Our target is a polymerase beta nucleotidyltransferase domain-containing protein, and our binder is a helical miniprotein of 70 residues.

Here is the target sequence: MNAVNLVRIKKIDDELIDYIARLVTEVIAPEKIIVFGSYAYGTPGKESDIDILVIVKESSLPRYKRSIPLYKELSGILIPKDLLVYTEDEIDEWSEVPQSFITTICKKGRVIYEKDKA

And here is the starting binder: DYKFARYQIFRIARRQLRDVFGVDVPPSVKTFSDLRTLLRIYAGKSDNPKAAKKVYEEIREMIDEAEEEQ

Predicted structure:
Amino acid sequence: MNAVNLVRIKKIDDELIDYIARLVTEVIAPEKIIVFGSYAYGTPGKESDIDILVIVKESSLPRYKRSIPLYKELSGILIPKDLLVYTEDEIDEWSEVPQSFITTICKKGRVIYEKDKA
Amino acid sequence: DYKFARYQIFRIARRQLRDVFGVDVPPSVKTFSDLRTLLRIYAGKSDNPKAAKKVYEEIREMIDEAEEEQ
Repeated sequence: MNAVNLVRIKKIDDELIDYIARLVTEVIAPEKIIVFGSYAYGTPGKESDIDILVIVKESSLPRYKRSIPLYKELSGILIPKDLLVYTEDEIDEWSEVPQSFITTICKKGRVIYEKDKA
Repeated sequence: DYKFARYQIFRIARRQLRDVFGVDVPPSVKTFSDLRTLLRIYAGKSDNPKAAKKVYEEIREMIDEAEEEQ
């Protein structure tokens, strides 16, 4: 997948997901990237968003601003995107709410990138 | 930018309300004041008060952060 085809992308597949993961890692230092929602554990519709949680070790930004650079970097991809950036500490706090969407993402989501653990 | 931040906050709120409460944000809810009111209502009516409180606190904190940037 290359940038020339971004305006015409109509279908989300593994090649596009890998491309998105690479772009995300160029902009932010993720510990983990997880696809959630219909593309991970649902049935995607024709116009479904791709839902992505990016987990970082720390962030100096307010939660709502953390994804702004990601949306800018991915702006050439015209598929609707729902990008969330949470810190590891925030993920731990949400783990106390078993039915929350954060906890569901961590349990059932599709991990598409994990920082080298070697 | 503030317009993008507002869009993102509403997007998170819609997701949280649907996933935790099974409800959609009405189209008439367009301002942070409207959203705060809606969240307060659902937090007070939920059969799962711990989840409701966490959702309310997360979204309220994001709104407060966005408004402090002005």

The target's site has a helical stretch bearing R63, Y64 and K65, strands bearing D51, D82, L84 and Y86, and a region running from E93 and W94 to F101. The binder meets it with its first and third helices. Each round mutates the baseline, meaning the best binder so far, and is judged against it. All the structures and binding outcomes we will see are computed, and none is measured.

## Round 1: I12L, E58Q

We begin with I12L and E58Q, a pair predicted to be harmful. In the baseline, binder I12 rests against target L84, while binder E58 hydrogen-bonds to target Y86 and lies against W94. The variant has no reliable placement on the target, so we cannot tell which change is responsible. We keep neither.

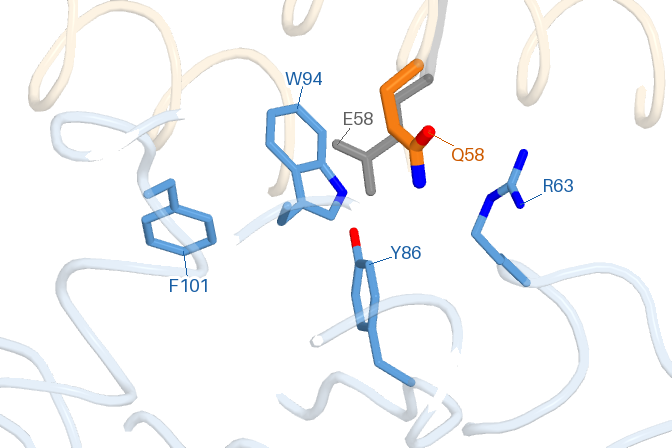
E58Q is shown near target R63, Y86 and W94, with the old side chain gray, the new one orange and target residues blue. Here and below, any dashes link polar atoms that lie close in one sampled model; the text follows the consensus of the predictions, so the two can differ.

## Round 2: D1S, V20F, E58H

Together, D1S, V20F and E58H are predicted to be harmful. Binder D1 has no lasting contact, and V20 only grazes target S100. Again the variant's position is uncertain, and we discard it. Both rounds so far remove the acid at binder position 58, which is suggestive, though other mutations come along each time.

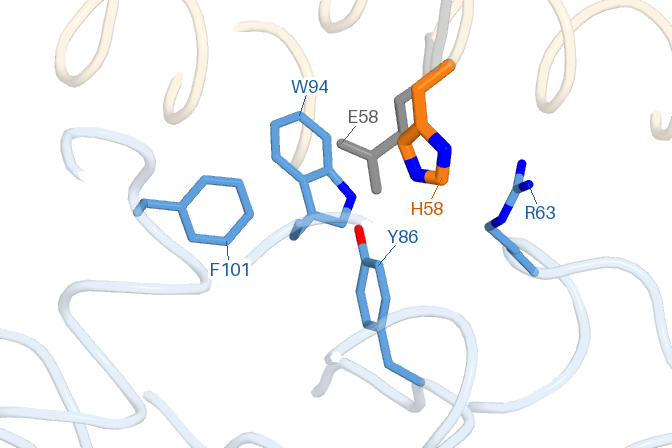
E58H, laid onto the earlier design's pose, is shown with target R63, Y86 and W94.

## Round 3: Q8Y, R15W

For Q8Y with R15W, the predicted effect is very helpful. In the first helix, Q8 merely brushes the target, whereas Y8 lies against target R63, Y64 and L84. W15 gives up the arginine's salt bridges to target D51 and D82, but covers F36, D82, L84 and F101. Either ring could help by burying more surface. This is our new baseline.

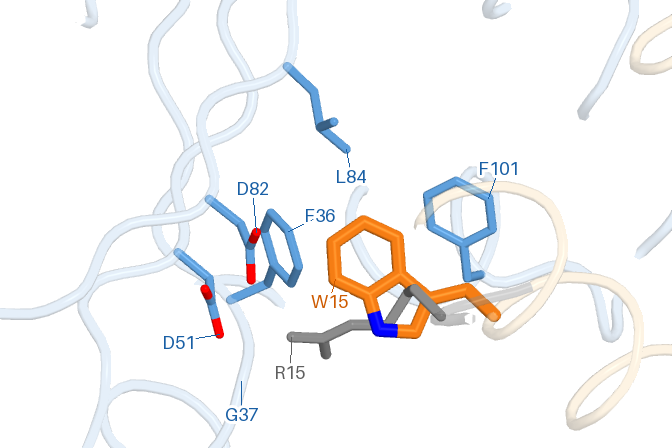
R15W is shown with target F36, D51, D82, L84 and F101.

## Round 4: R11Y, K54R, E61I

The combination of R11Y, K54R and E61I is predicted to be harmful. Binder R11 loses its salt bridge to target D82, and E61 loses its own to target R63. Y11 does hydrogen-bond to target D51, and R54 pairs with target E96, but these apparently fail to compensate. The baseline stands.

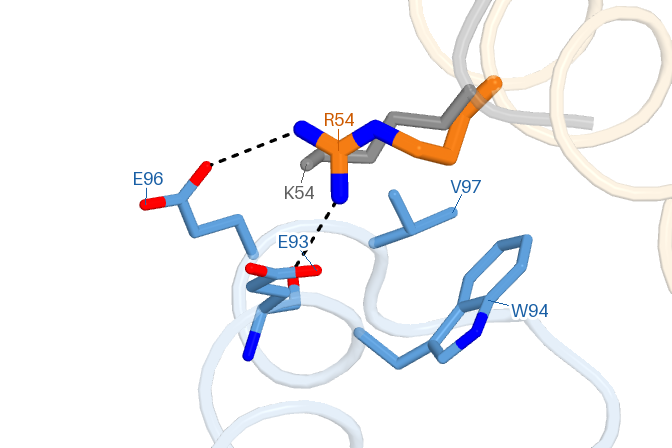
K54R is shown with target E93, W94, E96 and V97.

## Round 5: K54R, E69M

Now K54R comes with E69M, and the prediction is harmful. R54 stays against target W94 and V97 and adds a salt bridge to E93. At the third helix's end, M69 still touches target K65 but loses the glutamate's salt bridge to it and its contact with P62. That lost charge pair is a plausible cost, although arginine at 54 is not cleared. We drop both.

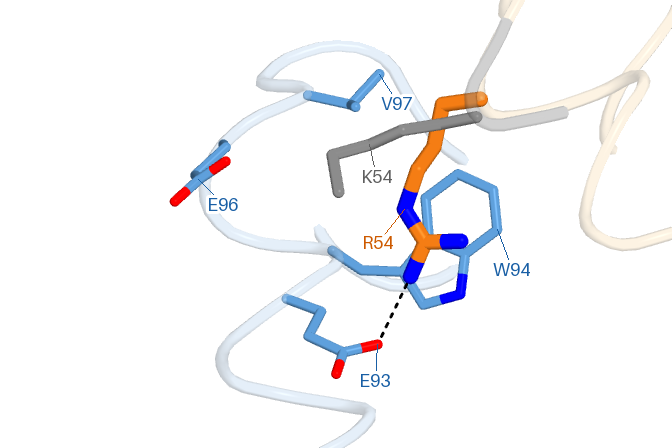
K54R appears beside target E93, W94 and V97.

## Round 6: W15R, D19A

Next are W15R and D19A, predicted to be helpful. The restored R15 regains salt bridges to target D51 and D82 and still touches F101. A19 keeps the aspartate's contacts with target S100 and F101 but loses its hydrogen bond to the F101 backbone, where binder Q16 now bonds. A small uncharged residue may suit this spot, and the tryptophan is evidently dispensable. Both mutations carry forward.

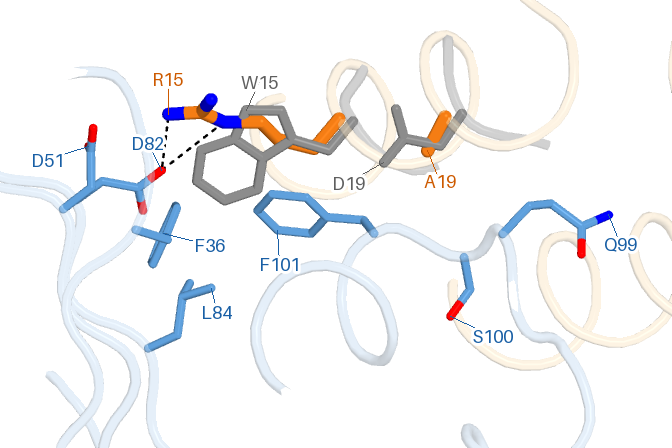
W15R and D19A are shown with target D51, D82, S100 and F101.

## Round 7: K54E, M62I

K54E plus M62I is predicted to be harmful. Binder E54 still lies on target W94 and V97, but the lysine's salt bridge to E96 is gone. I62 touches target R63, as methionine does. Placing an acid near target E93 and E96 is a likely problem, though the pair leaves that unproven. Neither stays.

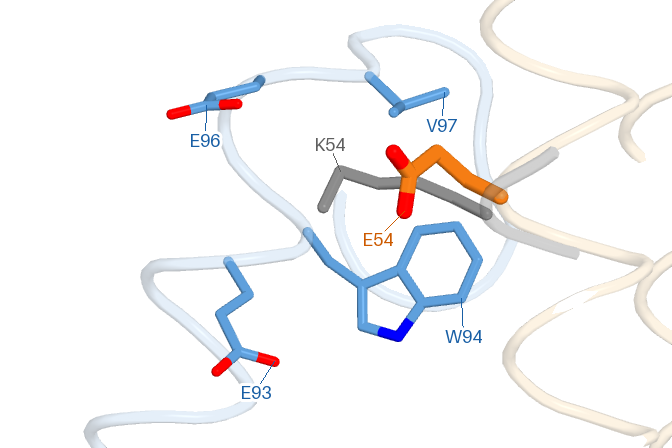
K54E is shown with target E93, W94, E96 and V97.

## Round 8: M62D

On its own, M62D is predicted to be helpful. Methionine simply lies against target R63, while aspartate keeps that contact and adds a salt bridge. Binder E58 now touches R63 too. We can reasonably infer that this arginine favors an acidic partner, and D62 joins the baseline.

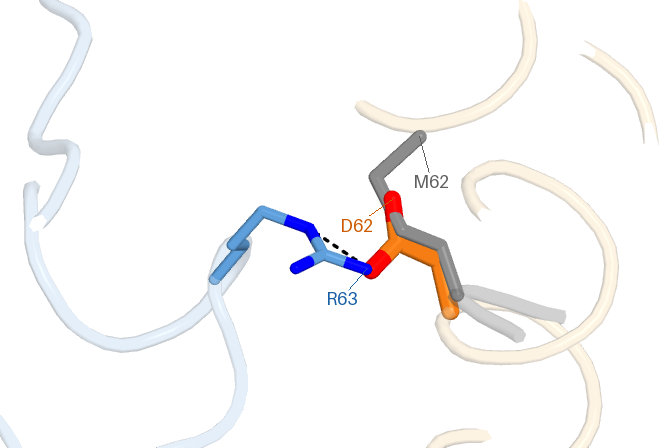
M62D is shown with target R63.

## Round 9: I12Q, A19E

With I12Q and A19E, the predicted result is harmful. Q12 exchanges nonpolar contact with target L84 for a hydrogen bond to Y86. E19 adds a hydrogen bond to target T104, but returns an acid to the spot beside S100 and F101. Polar groups must shed water to bind, which may outweigh these new bonds. We set the variant aside.

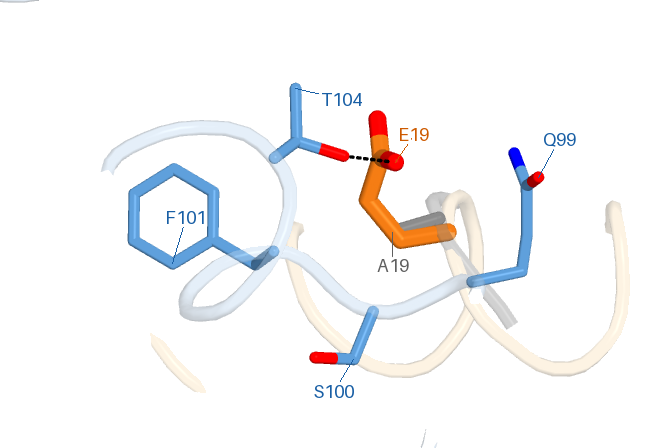
A19E is shown with target S100, F101 and T104.

## Round 10: R15Y, D64E

The pairing of R15Y and D64E is predicted to be harmless, with no real gain. Y15 replaces a salt bridge to target D82 with a hydrogen bond and still touches F101, so it seems to cover both of the arginine's jobs. Binder position 64 makes no stable contact either way. The baseline is unchanged.

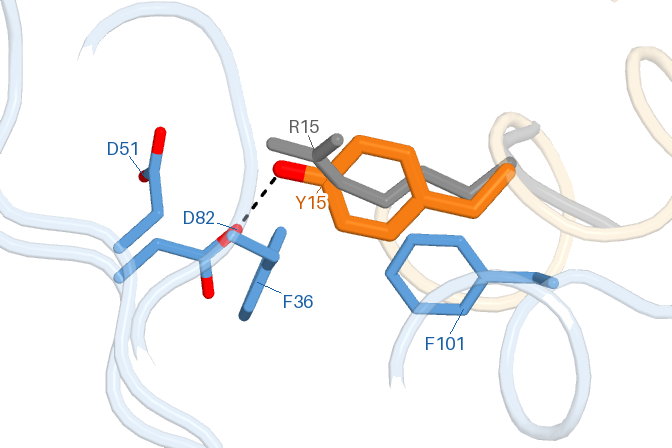
R15Y is shown with target D51, D82 and F101.

## Round 11: Y42V, E65D

Y42V and E65D come out neutral in the prediction. Binder position 42, in the second helix, stays out of the interface, and the shorter D65 touches target P62 just as glutamate does. We adopt neither.

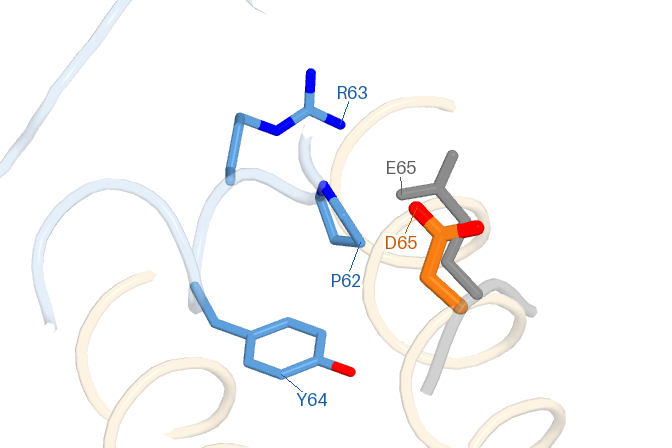
E65D is shown with target P62, R63 and Y64.

## Round 12: Y8R, A51P, E58D

Taken together, Y8R, A51P and E58D are predicted to be harmless. R8 leaves target R63 and L84 but holds Y64, and bonds to Y71, D82 and the L83 backbone. P51 keeps alanine's contact with target V97. D58 loses side-chain hydrogen bonds to target Y86 and W94 while gaining a salt bridge to R63. Gains and losses may cancel, and we stay with the baseline.

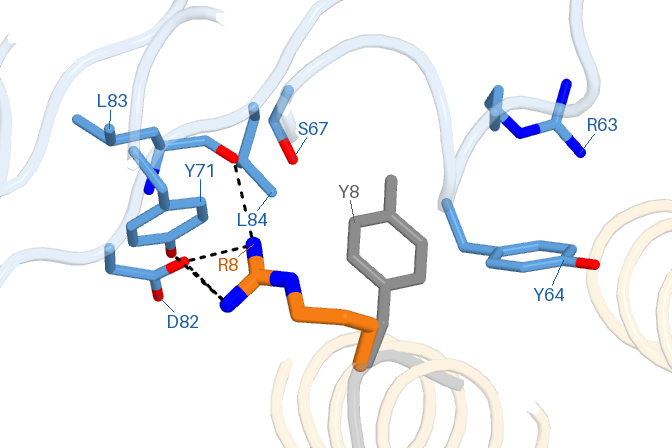
Y8R is shown with target Y64, Y71, D82 and L83.

## Round 13: Y8Q

The single reversion Y8Q is predicted to be harmful. Glutamine touches only target Y64, giving up R63 and L84. This isolates one half of round 3 and supports tyrosine's contribution. Glutamine appears to offer neither the ring's coverage nor arginine's compensating bonds, so Y8 stays.

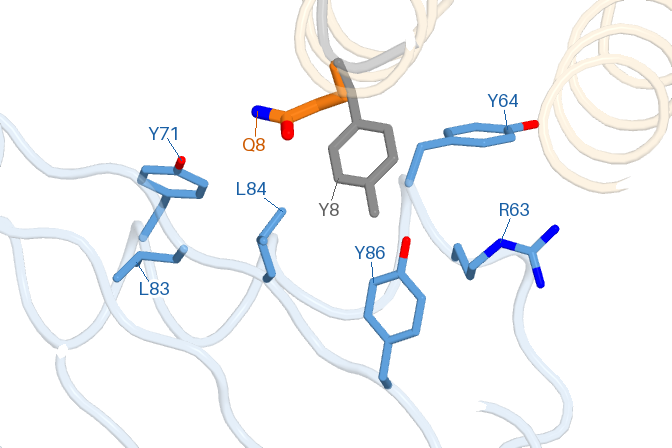
Y8Q is shown with target R63, Y64 and L84.

## Round 14: A5H, Y8F, A66N

For A5H, Y8F and A66N, the prediction is essentially no change. F8 touches the same target residues as tyrosine, suggesting that the hydroxyl matters little. H5 and N66 keep the alanines' contacts with target Y64, with H5 also reaching K65 and N66 adding a backbone hydrogen bond. None is retained.

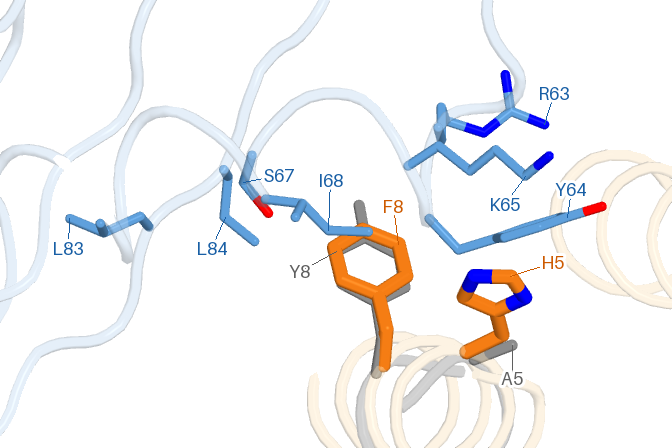
Y8F and A5H are shown with target R63, Y64, K65 and L84.

## Round 15: K54L

By itself, K54L is predicted to be harmless. Leucine loses the salt bridge to target E93 and the contact with V97, yet still lies against E93 and W94. The positive charge therefore seems optional, but with nothing gained we keep lysine.

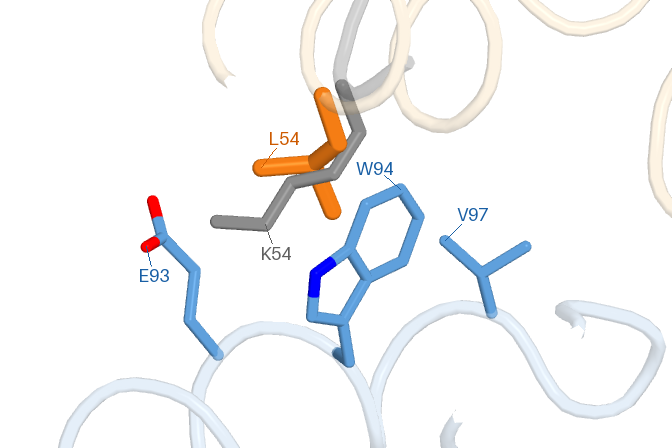
K54L is shown with target E93, W94 and V97.

## Round 16: A19L, K50L

A19L with K50L is predicted to be very harmful. L19 touches target F101 but loses S100. Binder position 50 moves from grazing target E96 to resting on V97, while binder A51 loses V97 and Q16 loses target W94. The leucines may crowd this edge, although the contacts do not fully explain so large a drop. We discard both.

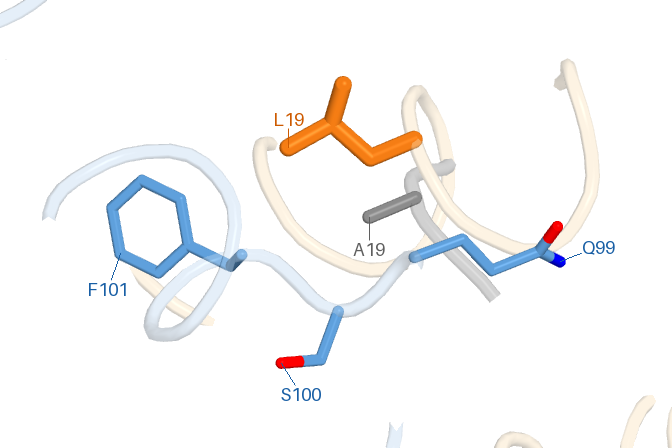
A19L is shown with target Q99, S100 and F101.

## Round 17: K54Q

The predicted effect of K54Q is neutral. Glutamine keeps contact with target E93, W94 and V97, trading the salt bridge for a hydrogen bond to the E93 backbone. Again the charge looks dispensable, and the baseline holds.

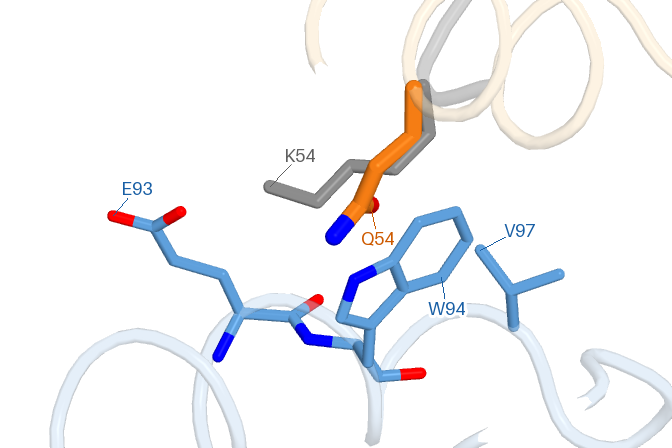
K54Q is shown with target E93, W94 and V97.

## Round 18: D1S, E65D, E68A

As a set, D1S, E65D and E68A are predicted to be helpful. S1 loses the aspartate's faint contact with target K65, and binder position 68 remains out of the interface. D65 keeps target P62 and adds a backbone hydrogen bond to Y64. Since E65D brings no gain in round 11, the contacts offer no clear explanation. All three enter the baseline.

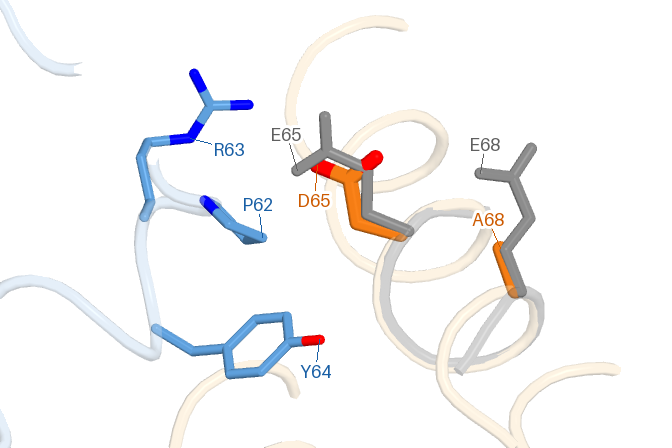
E65D and E68A are shown with target P62, R63 and Y64.

## Round 19: R11K, K30T

R11K and K30T are predicted to be harmless. K11 preserves the arginine's salt bridge to target D82, so either base seems to serve. Binder position 30 sits in a loop and makes no lasting contact before or after. We leave the baseline as it is.

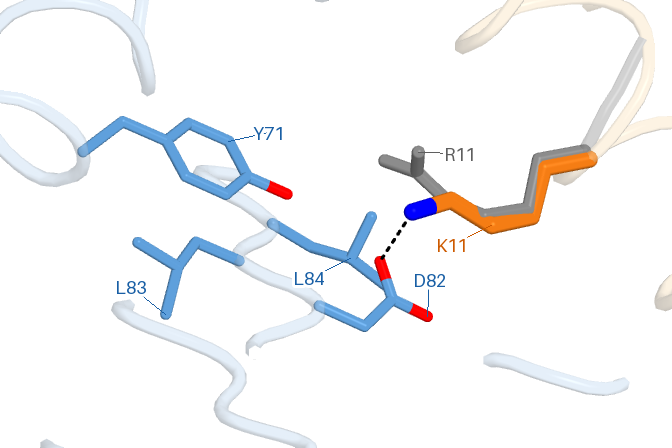
R11K is shown with target Y71, D82, L83 and L84.

## The design and its target

The best design comes from round 18 and carries D1S, Q8Y, D19A, M62D, E65D and E68A. It is predicted to bind far better than the start, with a confidently modelled interface.

Its sequence is: SYKFARYYIFRIARRQLRAVFGVDVPPSVKTFSDLRTLLRIYAGKSDNPKAAKKVYEEIREDIDDAEAEQ

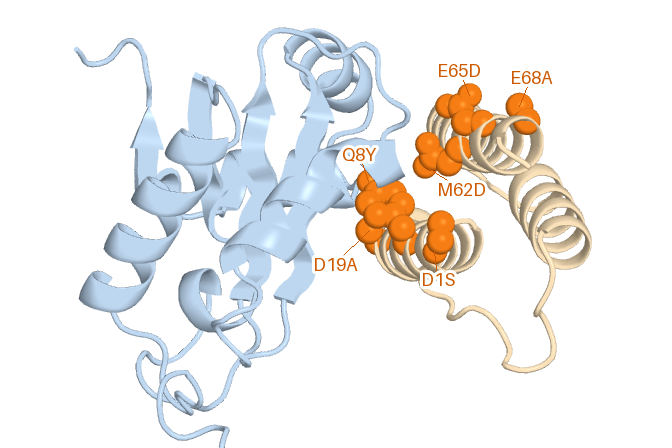
The whole final complex is shown with the target pale blue, the binder pale orange and side chains that differ from the start as orange spheres.

So what does this target want? Along the binder's first helix, the predictions favor an aromatic ring at 8 against target R63, Y64 and L84, with arginine a possible alternative. They favor a base at 11 for target D82, and arginine or tyrosine at 15 to span D82 and F101. Isoleucine at 12 and a small alanine at 19 are the safer choices, though their replacements are only tested alongside other mutations.

Along the third helix, the predictions favor acids facing the target's basic residues: most clearly aspartate at 62 for R63, and more tentatively acids at 58 and 61 for R63 and at 69 for K65. Binder position 54 accepts lysine, leucine or glutamine against target W94.

The predictions argue against glutamine at binder position 8. With less certainty, they also discourage removing those charge pairs, putting glutamate or arginine at 54, and adding bulk at 19 or leucine at 50, beside the target's stretch from V97 to F101.